The target is a CheW-like domain-containing protein from Gammaproteobacteria; domains of this family are best known from bacterial chemotaxis, where CheW links receptors to a kinase. The binder is a 65-residue minibinder built mostly from helices. Every structure and every outcome below was computed by a model that scores predicted interfaces; nothing was measured.

Target sequence: MNTQWVNFEIAGEDYCLTVDDIQEILNYETPTPVPGSSPEVTGILNVRGEVVTVLSGRRLLDLKEKEPETAWRIITMQSHGVYYGLIVDGVNEMIEINLDKLETAPSTGAVSTSELILGTYHHKDRLIIALDLSRYVEFA

Starting design: NSPRRILRRYLREQMRRFEEEGSITQEEIEEIYEEFIEEVGGDFMTFLEFFNEFIEFMREERRRQ

Predicted starting complex, target first:
Amino acid sequence: MNTQWVNFEIAGEDYCLTVDDIQEILNYETPTPVPGSSPEVTGILNVRGEVVTVLSGRRLLDLKEKEPETAWRIITMQSHGVYYGLIVDGVNEMIEINLDKLETAPSTGAVSTSELILGTYHHKDRLIIALDLSRYVEFA
Amino acid sequence: NSPRRILRRYLREQMRRFEEEGSITQEEIEEIYEEFIEEVGGDFMTFLEFFNEFIEFMREERRRQ
């Protein structure tokens, strides 16, 4: 089965989300901090009257912090009635992925970053990590 | 021809490229966007708005299949 995905970059690594999960892609703007929030939460944004909880992709995936750059984007999603956004370093391409070729990583049974990883896909000479961020809402 | 009809024509061209190649880069989408904006006027929409229209168009086309 072929599905359509958006490929993006975080800290030099390739990731993707299915277009079915994506509400829209926004230019980066600094979220308003929320004291006491989880480490991966950078803050909130008001997007057309909706409160969007913004996650740092770097913090979520335990990668090196970096100052914002012009190419940064926020990918918004809605899952189980919750609006959230993911900060990414940049969007690279749209790709069609055959789900039969997606390699599944084993579950460890503990809540971890690996629980957000749906699988890996070899696209040309690149390894792309497919994410399912609806699992984030399930663990939070 | 209305800008919305012209927009749909360019989105269909993007979809055709994507279907033929199995991928389409942001740079390739930017090229199509630049052609579109030249036809309809540079203040009609931003590149990011155009990109989001393409995402929505892909979702709509999948429903028809």
């Amino acid at each position: 089965m072929n599905t359509q995905w958006v490929n993006f970059e975080i800290a030099g690594e390739d990731y993707c989300l299915t277009v079915d999960d994506i509400q829209e892609i926004l230019n980066y703007e600094t979220p308003t901090p929320v004291p006491g929030s989880s480490p991966e939460v950078t803050g909130i944004l008001n997007v057309r009257g909706e409160v969007v909880t913004v996650l740092s992709g770097r913090r979520l995936l335990d990668l090196k912090e970096k100052e914002p750059e012009t190419a940064w984007r926020i990918i918004t999603m809605q899952s189980h009635g919750v609006y959230y956004g993911l900060i990414v370093d940049g969007v690279n391409e749209m790709i069609e992925i055959n789900l039969d070729k997606l390699e599944t990583a084993p579950s460890t049974g503990a809540v971890s970053t690996s629980e957000l990883i749906l699988g890996t896909y070899h696209h040309k000479d690149r390894l792309i990590i497919a994410l399912d961020l609806s699992r984030y809402v399930e663990f939070a | 021809n209305s800008p919305r009809r012209i927009l749909r024509r360019y989105l269909r061209e993007q979809m055709r490229r994507f279907e033929e190649e199995g991928s389409i880069t942001q740079e390739e989408i930017e090229e199509i966007y630049e052609e579109f904006i030249e036809e309809v006027g540079g203040d009609f929409m931003t590149f990011l708005e155009f990109f989001n229209e393409f995402i929505e168009f892909m979702r709509e086309e999948r429903r028809r299949q």

In its predicted pose, the starting design met the target in two ways. A short stretch of the binder, G22 to Q26, ran along the target segment N92 to E96, with backbone-to-backbone hydrogen bonds from G22 to E96, I24 to M94 and Q26 to N92. Beside it, the binder's S23 hydrogen-bonded to the target's E93. Helix 3 supplied most of the side chains: L48, F51 and I55 sat against the target's I25, F54 and M58 against M94, N52 and R59 hydrogen-bonded to target backbone, and R62 formed a salt bridge with D20. From helix 1, F18 covered Q4, M94, I95 and E96.

The first mutant carried M58→V/R59→F, neighboring mutations in helix 3. Predicted binding to the target was examined for this mutant, and the result was a large loss relative to the parent, which was kept. In the parent, M58 packed against the target's Q4 and M94, while the side chain of R59 hydrogen-bonded to the backbone of V19 and I22. The model could not place the mutant with confidence, so its new contacts cannot be read. Phenylalanine cannot make arginine's side-chain hydrogen bonds, which may have contributed, but the two mutations were not separated.

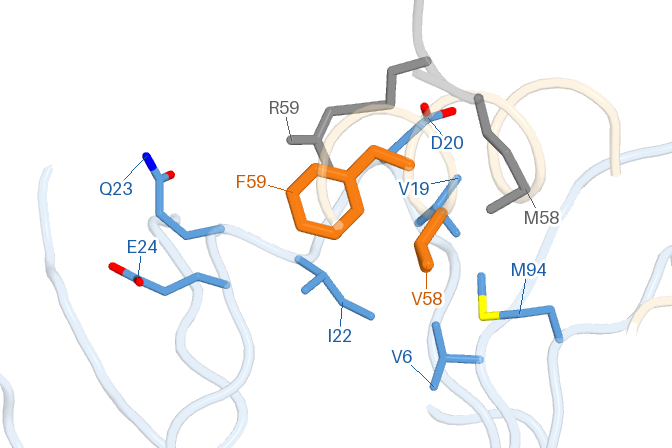
Close-up of M58→V/R59→F laid onto the earlier design's pose, with target residues including V19, D20, I22 and M94. Here and below, any dashes link polar atoms that lie close in one sampled model; a bond that most other predictions lack is treated as absent in the text.

The next mutant carried S23→A, in the binder's short strand. In this mutant the predicted bond with the target was far weaker than in the parent, which stayed in place. S23 had hydrogen-bonded to the target's E93 and rested on I95. Alanine is similarly small but has no hydroxyl, so the likeliest reason is the lost hydrogen bond. No reliable pose emerged to confirm it.

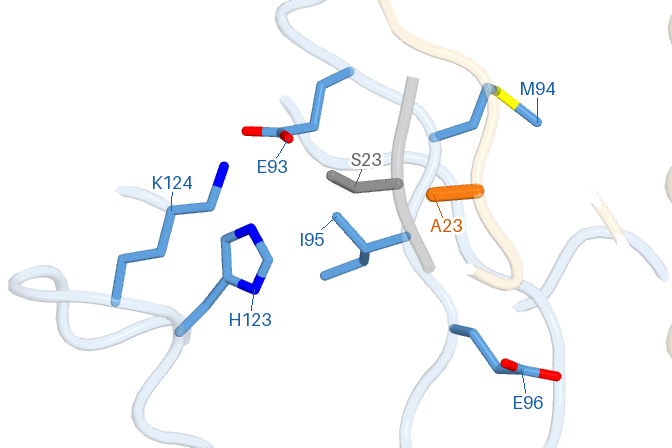
Close-up of S23→A laid onto the earlier design's pose, with target residues including E93, I95 and E96.

N52→Y followed, in the middle of helix 3. This mutant was computed to be strongly affinity-lowering, and the parent was retained. N52 had lain against the target's E24, its side chain hydrogen-bonded to the backbone of I25. Tyrosine is much larger and lacks the amide, so it probably could not replace asparagine in that role, though the model gave no dependable placement for it.

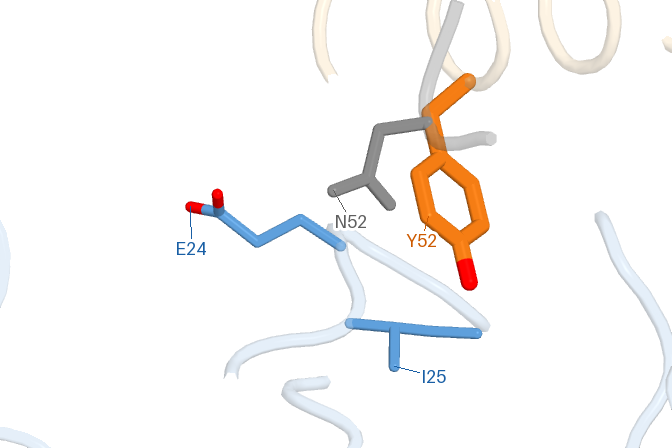
Close-up of N52→Y laid onto the earlier design's pose, with target residues E24 and I25.

L48→I was tried near the start of the helix 3 contact surface. The mutation was predicted to leave binding to the target about unchanged, and the parent was not replaced. L48 had touched the target's I25, L26 and N27; I48 kept only I25. The two side chains are alike in size and greasiness, which may be why the narrower contact cost so little.

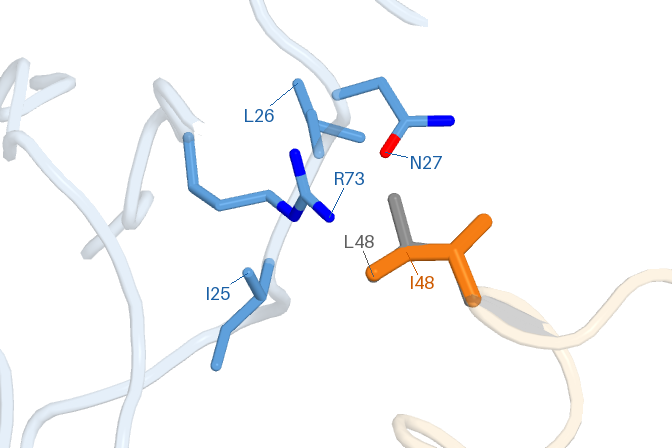
Close-up of L48→I, with target residues including I25, L26 and N27.

G22→D/R59→G changed the loop before the binder's strand and, again, helix 3. This mutant was predicted to be a much weaker binder than the parent, which carried on. G22 had joined its backbone to that of the target's E96, and R59 had held the backbone of V19 and I22. The aspartate would bring a negative charge near the negative E96, and glycine has no side chain with which to hydrogen-bond. Either change could have hurt; the pose was too uncertain to show which.

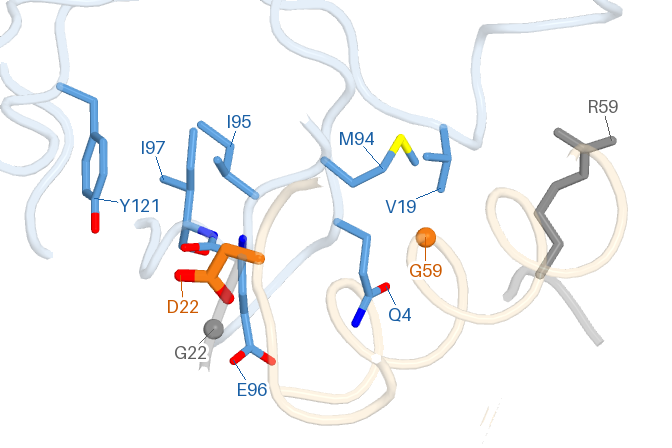
Close-up of G22→D/R59→G laid onto the earlier design's pose, with target residues including V19, M94 and E96.

F18→L was made on its own in helix 1. Predicted binding was examined for this mutant, and the result was a large loss against the parent, which was kept. F18 had spread over the target's Q4, M94, I95 and E96. Leucine is still hydrophobic but smaller, so it may have covered this patch less well in this background. The mutant's own contacts could not be resolved.

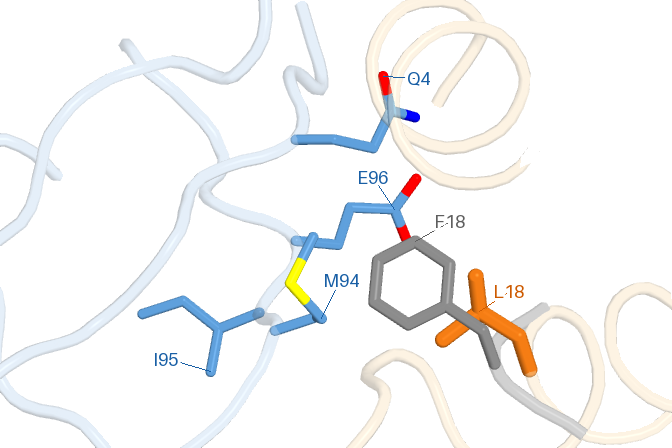
Close-up of F18→L laid onto the earlier design's pose, with target residues Q4, M94, I95 and E96.

F51→V/R59→M paired two helix 3 mutations. The predicted bond with the target was far weaker in this mutant than in the parent, which remained. F51 had packed on the target's I25, V91 and M94, and R59 had made its backbone hydrogen bonds to V19 and I22. Valine is smaller than phenylalanine, and methionine is a poor stand-in for a hydrogen-bonding arginine. Both losses are plausible causes, but the model settled on no trustworthy pose and the pair was not split.

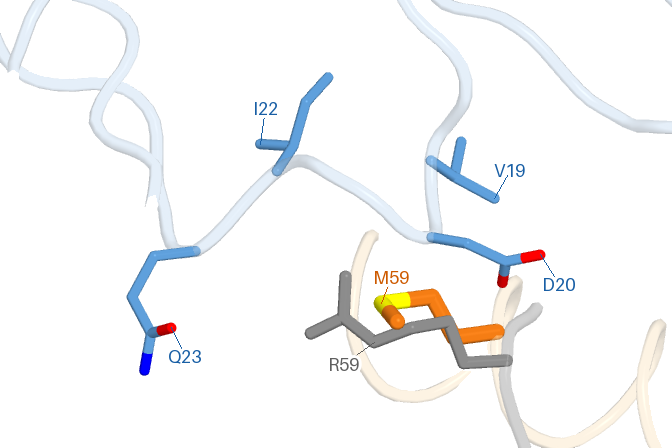
Close-up of the R59→M mutation from the F51→V/R59→M mutant, laid onto the earlier design's pose, with target residues V19, D20, I22 and Q23.

R59→H came next, as a single mutation. The mutant was computed to be affinity-enhancing, by a plain margin, and became the new parent. Its listed contacts matched those of arginine: H59 hydrogen-bonded to the backbone of the target's V19 and I22 and packed on V19. Histidine is polar enough to keep those bonds, which fits its being accepted here, but the contacts do not explain why it did better than arginine.

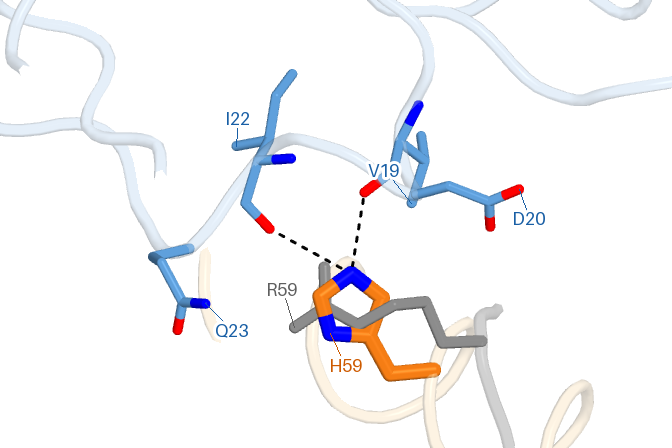
Close-up of R59→H, with target residues V19, D20, I22 and Q23.

On the H59 parent, Q26→M was made at the start of helix 2. The mutation was predicted to weaken binding to the target strongly, and the parent was kept. The backbone hydrogen bond to the target's N92 survived, and M26 added packing on V91 and N92. The binder's E19 also came near the target's E96, two negative charges that should repel. That may be part of the cost, but the contacts do not account for so large a drop.

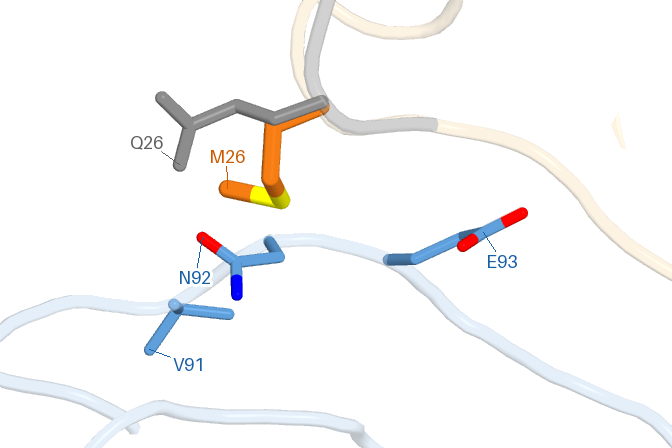
Close-up of Q26→M, with target residues V91, N92 and E93.

F54→M/I55→E altered two adjacent positions in helix 3. This mutant was predicted to be a much weaker binder than the parent, which was retained. F54 had packed on the target's M94 and I55 on I25. Glutamate would set a charge against hydrophobic I25, a likely problem, though the share owed to F54→M is unknown and the pose was not reliable.

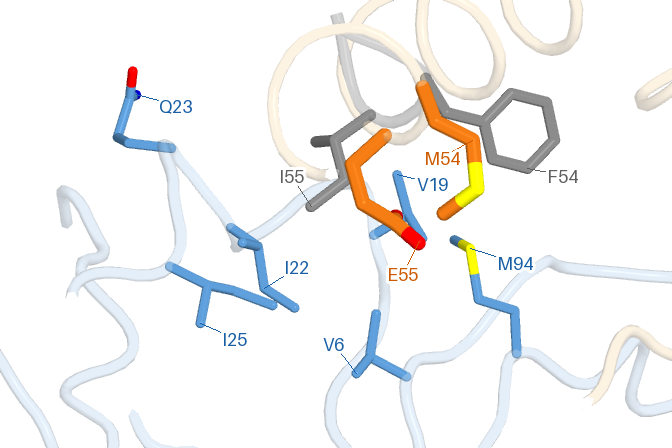
Close-up of F54→M/I55→E laid onto the earlier design's pose, with target residues including V19, I25 and M94.

I24→R/R62→M touched the binder's strand and the far end of helix 3. Predicted binding was examined for the mutant, and the result was a large loss relative to the parent, which stood. R24 kept the backbone hydrogen bond to the target's M94 but not the packing on it. M62 packed on Q4, while the salt bridge between R62 and D20 disappeared, as it must when an uncharged side chain replaces a charged one. F18 also lost its contacts with Q4, M94 and I95. The separate contributions cannot be told apart.

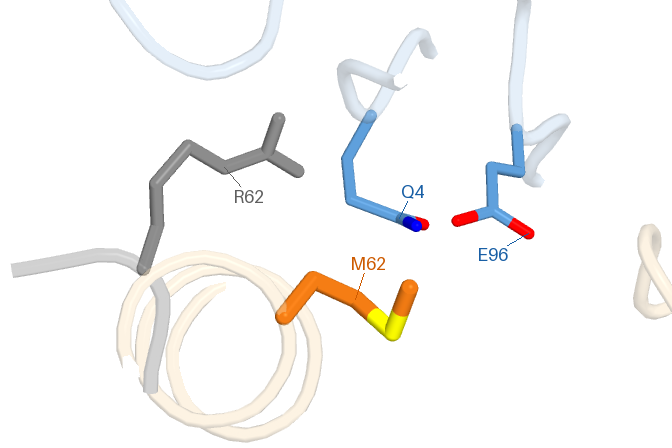
Close-up of the R62→M mutation from the I24→R/R62→M mutant, with the old binder laid onto the new pose and target residues Q4 and E96.

F18→L/Q26→M then combined two mutations already seen singly. In this mutant the predicted bond with the target was plainly stronger than in the parent, and it became the new parent. L18 packed on the target's Q4 and I95, giving up M94 and E96. M26 packed on V91 and N92 and kept its backbone bond to N92, while the binder's M15 gained contact with Q4. E19 again sat near E96. Since each mutation had scored far worse alone, the benefit seems to belong to the pair, although F18→L had been tested alone only with R59 present. The contacts do not show why the two work together.

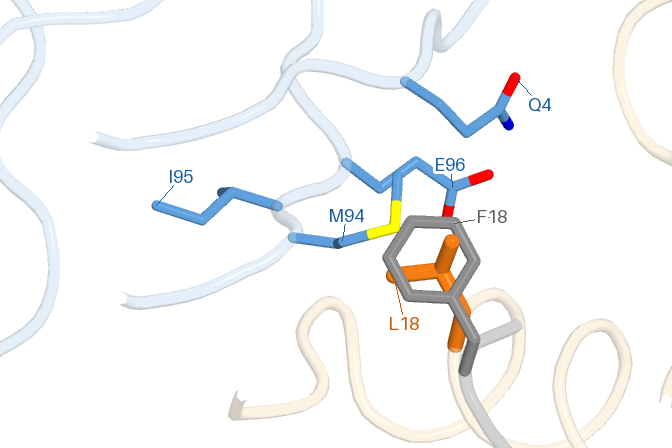
Close-up of the F18→L mutation from the F18→L/Q26→M mutant, with target residues Q4, M94, I95 and E96.

M15→Y tested the helix 1 residue that had just come into contact. The mutant was computed to be roughly affinity-preserving, and the parent was kept. M15 had packed on the target's Q4; Y15 only grazed it. This contact at Q4 probably contributes little.

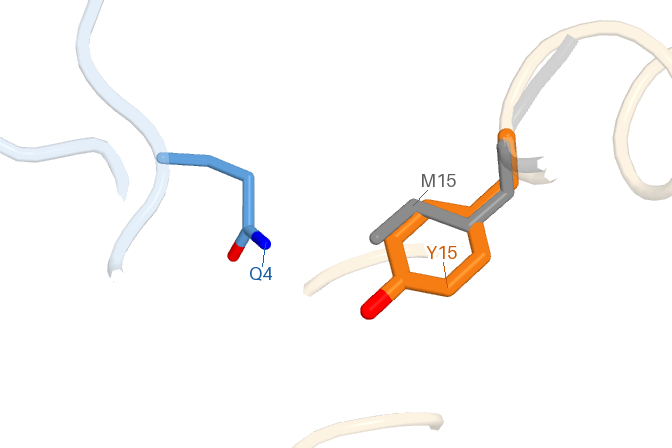
Close-up of M15→Y, with target residue Q4.

E19→R/R62→K changed charged residues in helices 1 and 3. The pair was predicted to leave binding about unchanged, so the parent was not replaced. R19 turned the unfavorable approach to the target's E96 into a salt bridge, and K62 kept the one to D20 and packed on it. H59, however, lost its hydrogen bond to the backbone of V19 while gaining contact with D20. That loss may have offset the better charge match.

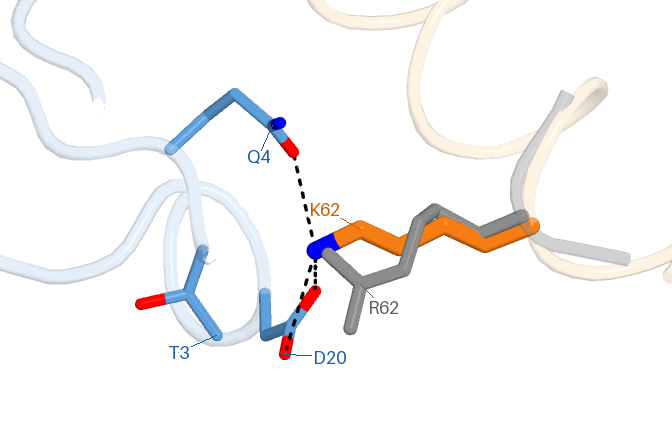
Close-up of the R62→K mutation from the E19→R/R62→K mutant, with target residues T3, Q4 and D20.

R62→K was also made alone. This mutant was predicted to be about the same as the parent in binding, and the parent stayed. K62 preserved the salt bridge with the target's D20 and added some packing on it. Both side chains are positively charged, which probably explains why either would serve.

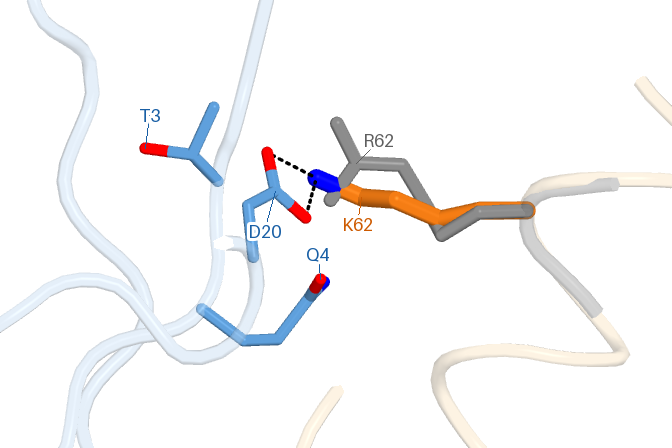
Close-up of R62→K, with target residues T3, Q4 and D20.

N52→S returned to the middle of helix 3. Predicted binding was examined for this mutant, and the result was a large loss relative to the parent, which was kept. S52 still touched the target's E24 but no longer hydrogen-bonded to the backbone of I25, and the neighboring L48 lost its packing on I25. Serine is polar but shorter than asparagine, so it probably could not keep that bond.

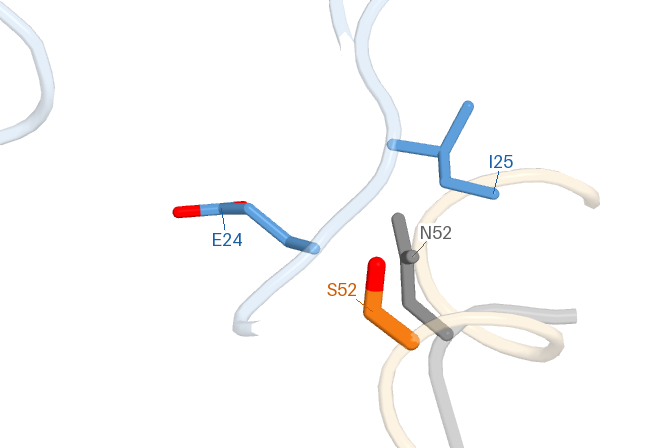
Close-up of N52→S, with target residues E24 and I25.

The best design overall was therefore the F18→L/Q26→M mutant built on R59→H. It was predicted to bind far better than the starting design, with a confident interface.

Final design: NSPRRILRRYLREQMRRLEEEGSITMEEIEEIYEEFIEEVGGDFMTFLEFFNEFIEFMHEERRRQ

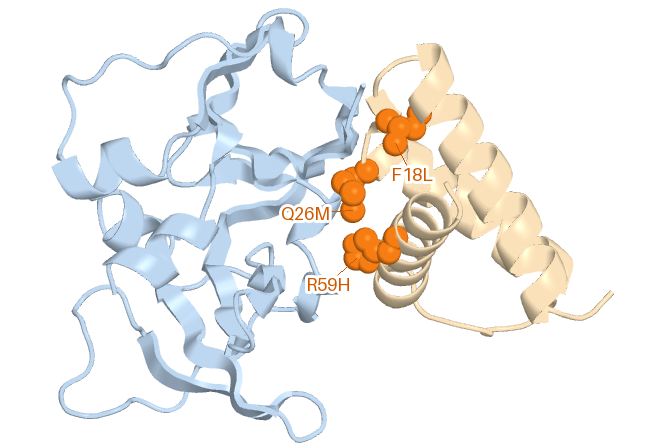
The whole final complex, target pale blue and binder pale orange, with the side chains that differ from the starting design shown as orange spheres.

What the predictions favor on this target is a binder that pairs its backbone with the segment N92 to E96 and lays a largely hydrophobic helix over I25 and M94, with polar side chains at a few fixed points. Position 23 favors serine, which reaches E93; alanine was costly. Position 52 favors asparagine, bonded to the backbone of I25; neither tyrosine nor serine replaced it. Position 59 favors a side chain that can hydrogen-bond to the backbone of V19 and I22, with histidine ahead of arginine. Phenylalanine, glycine and methionine all appeared there in losing mutants, but always beside a second mutation.

Position 62 favors a positive charge facing D20, and arginine or lysine will do; methionine failed only in company with I24→R. Position 48 accepts leucine or isoleucine against I25. Positions 24, 51, 54, 55 and 58 are best kept hydrophobic, and the larger original side chains are the safer choice at 51, 54 and 58, though these positions were changed only in pairs. Glycine at 22 is likewise the cautious choice. Positions 18 and 26 should be treated as a unit: leucine with methionine was favored, while either change alone was not. Positions 15 and 19 look more forgiving, so a new contact or salt bridge there should not be expected to bring a gain by itself. Above all, the predictions advise against giving up the hydrogen bonds to E93 and the backbone of I25, or placing a charge against the hydrophobic surface around I25 and M94.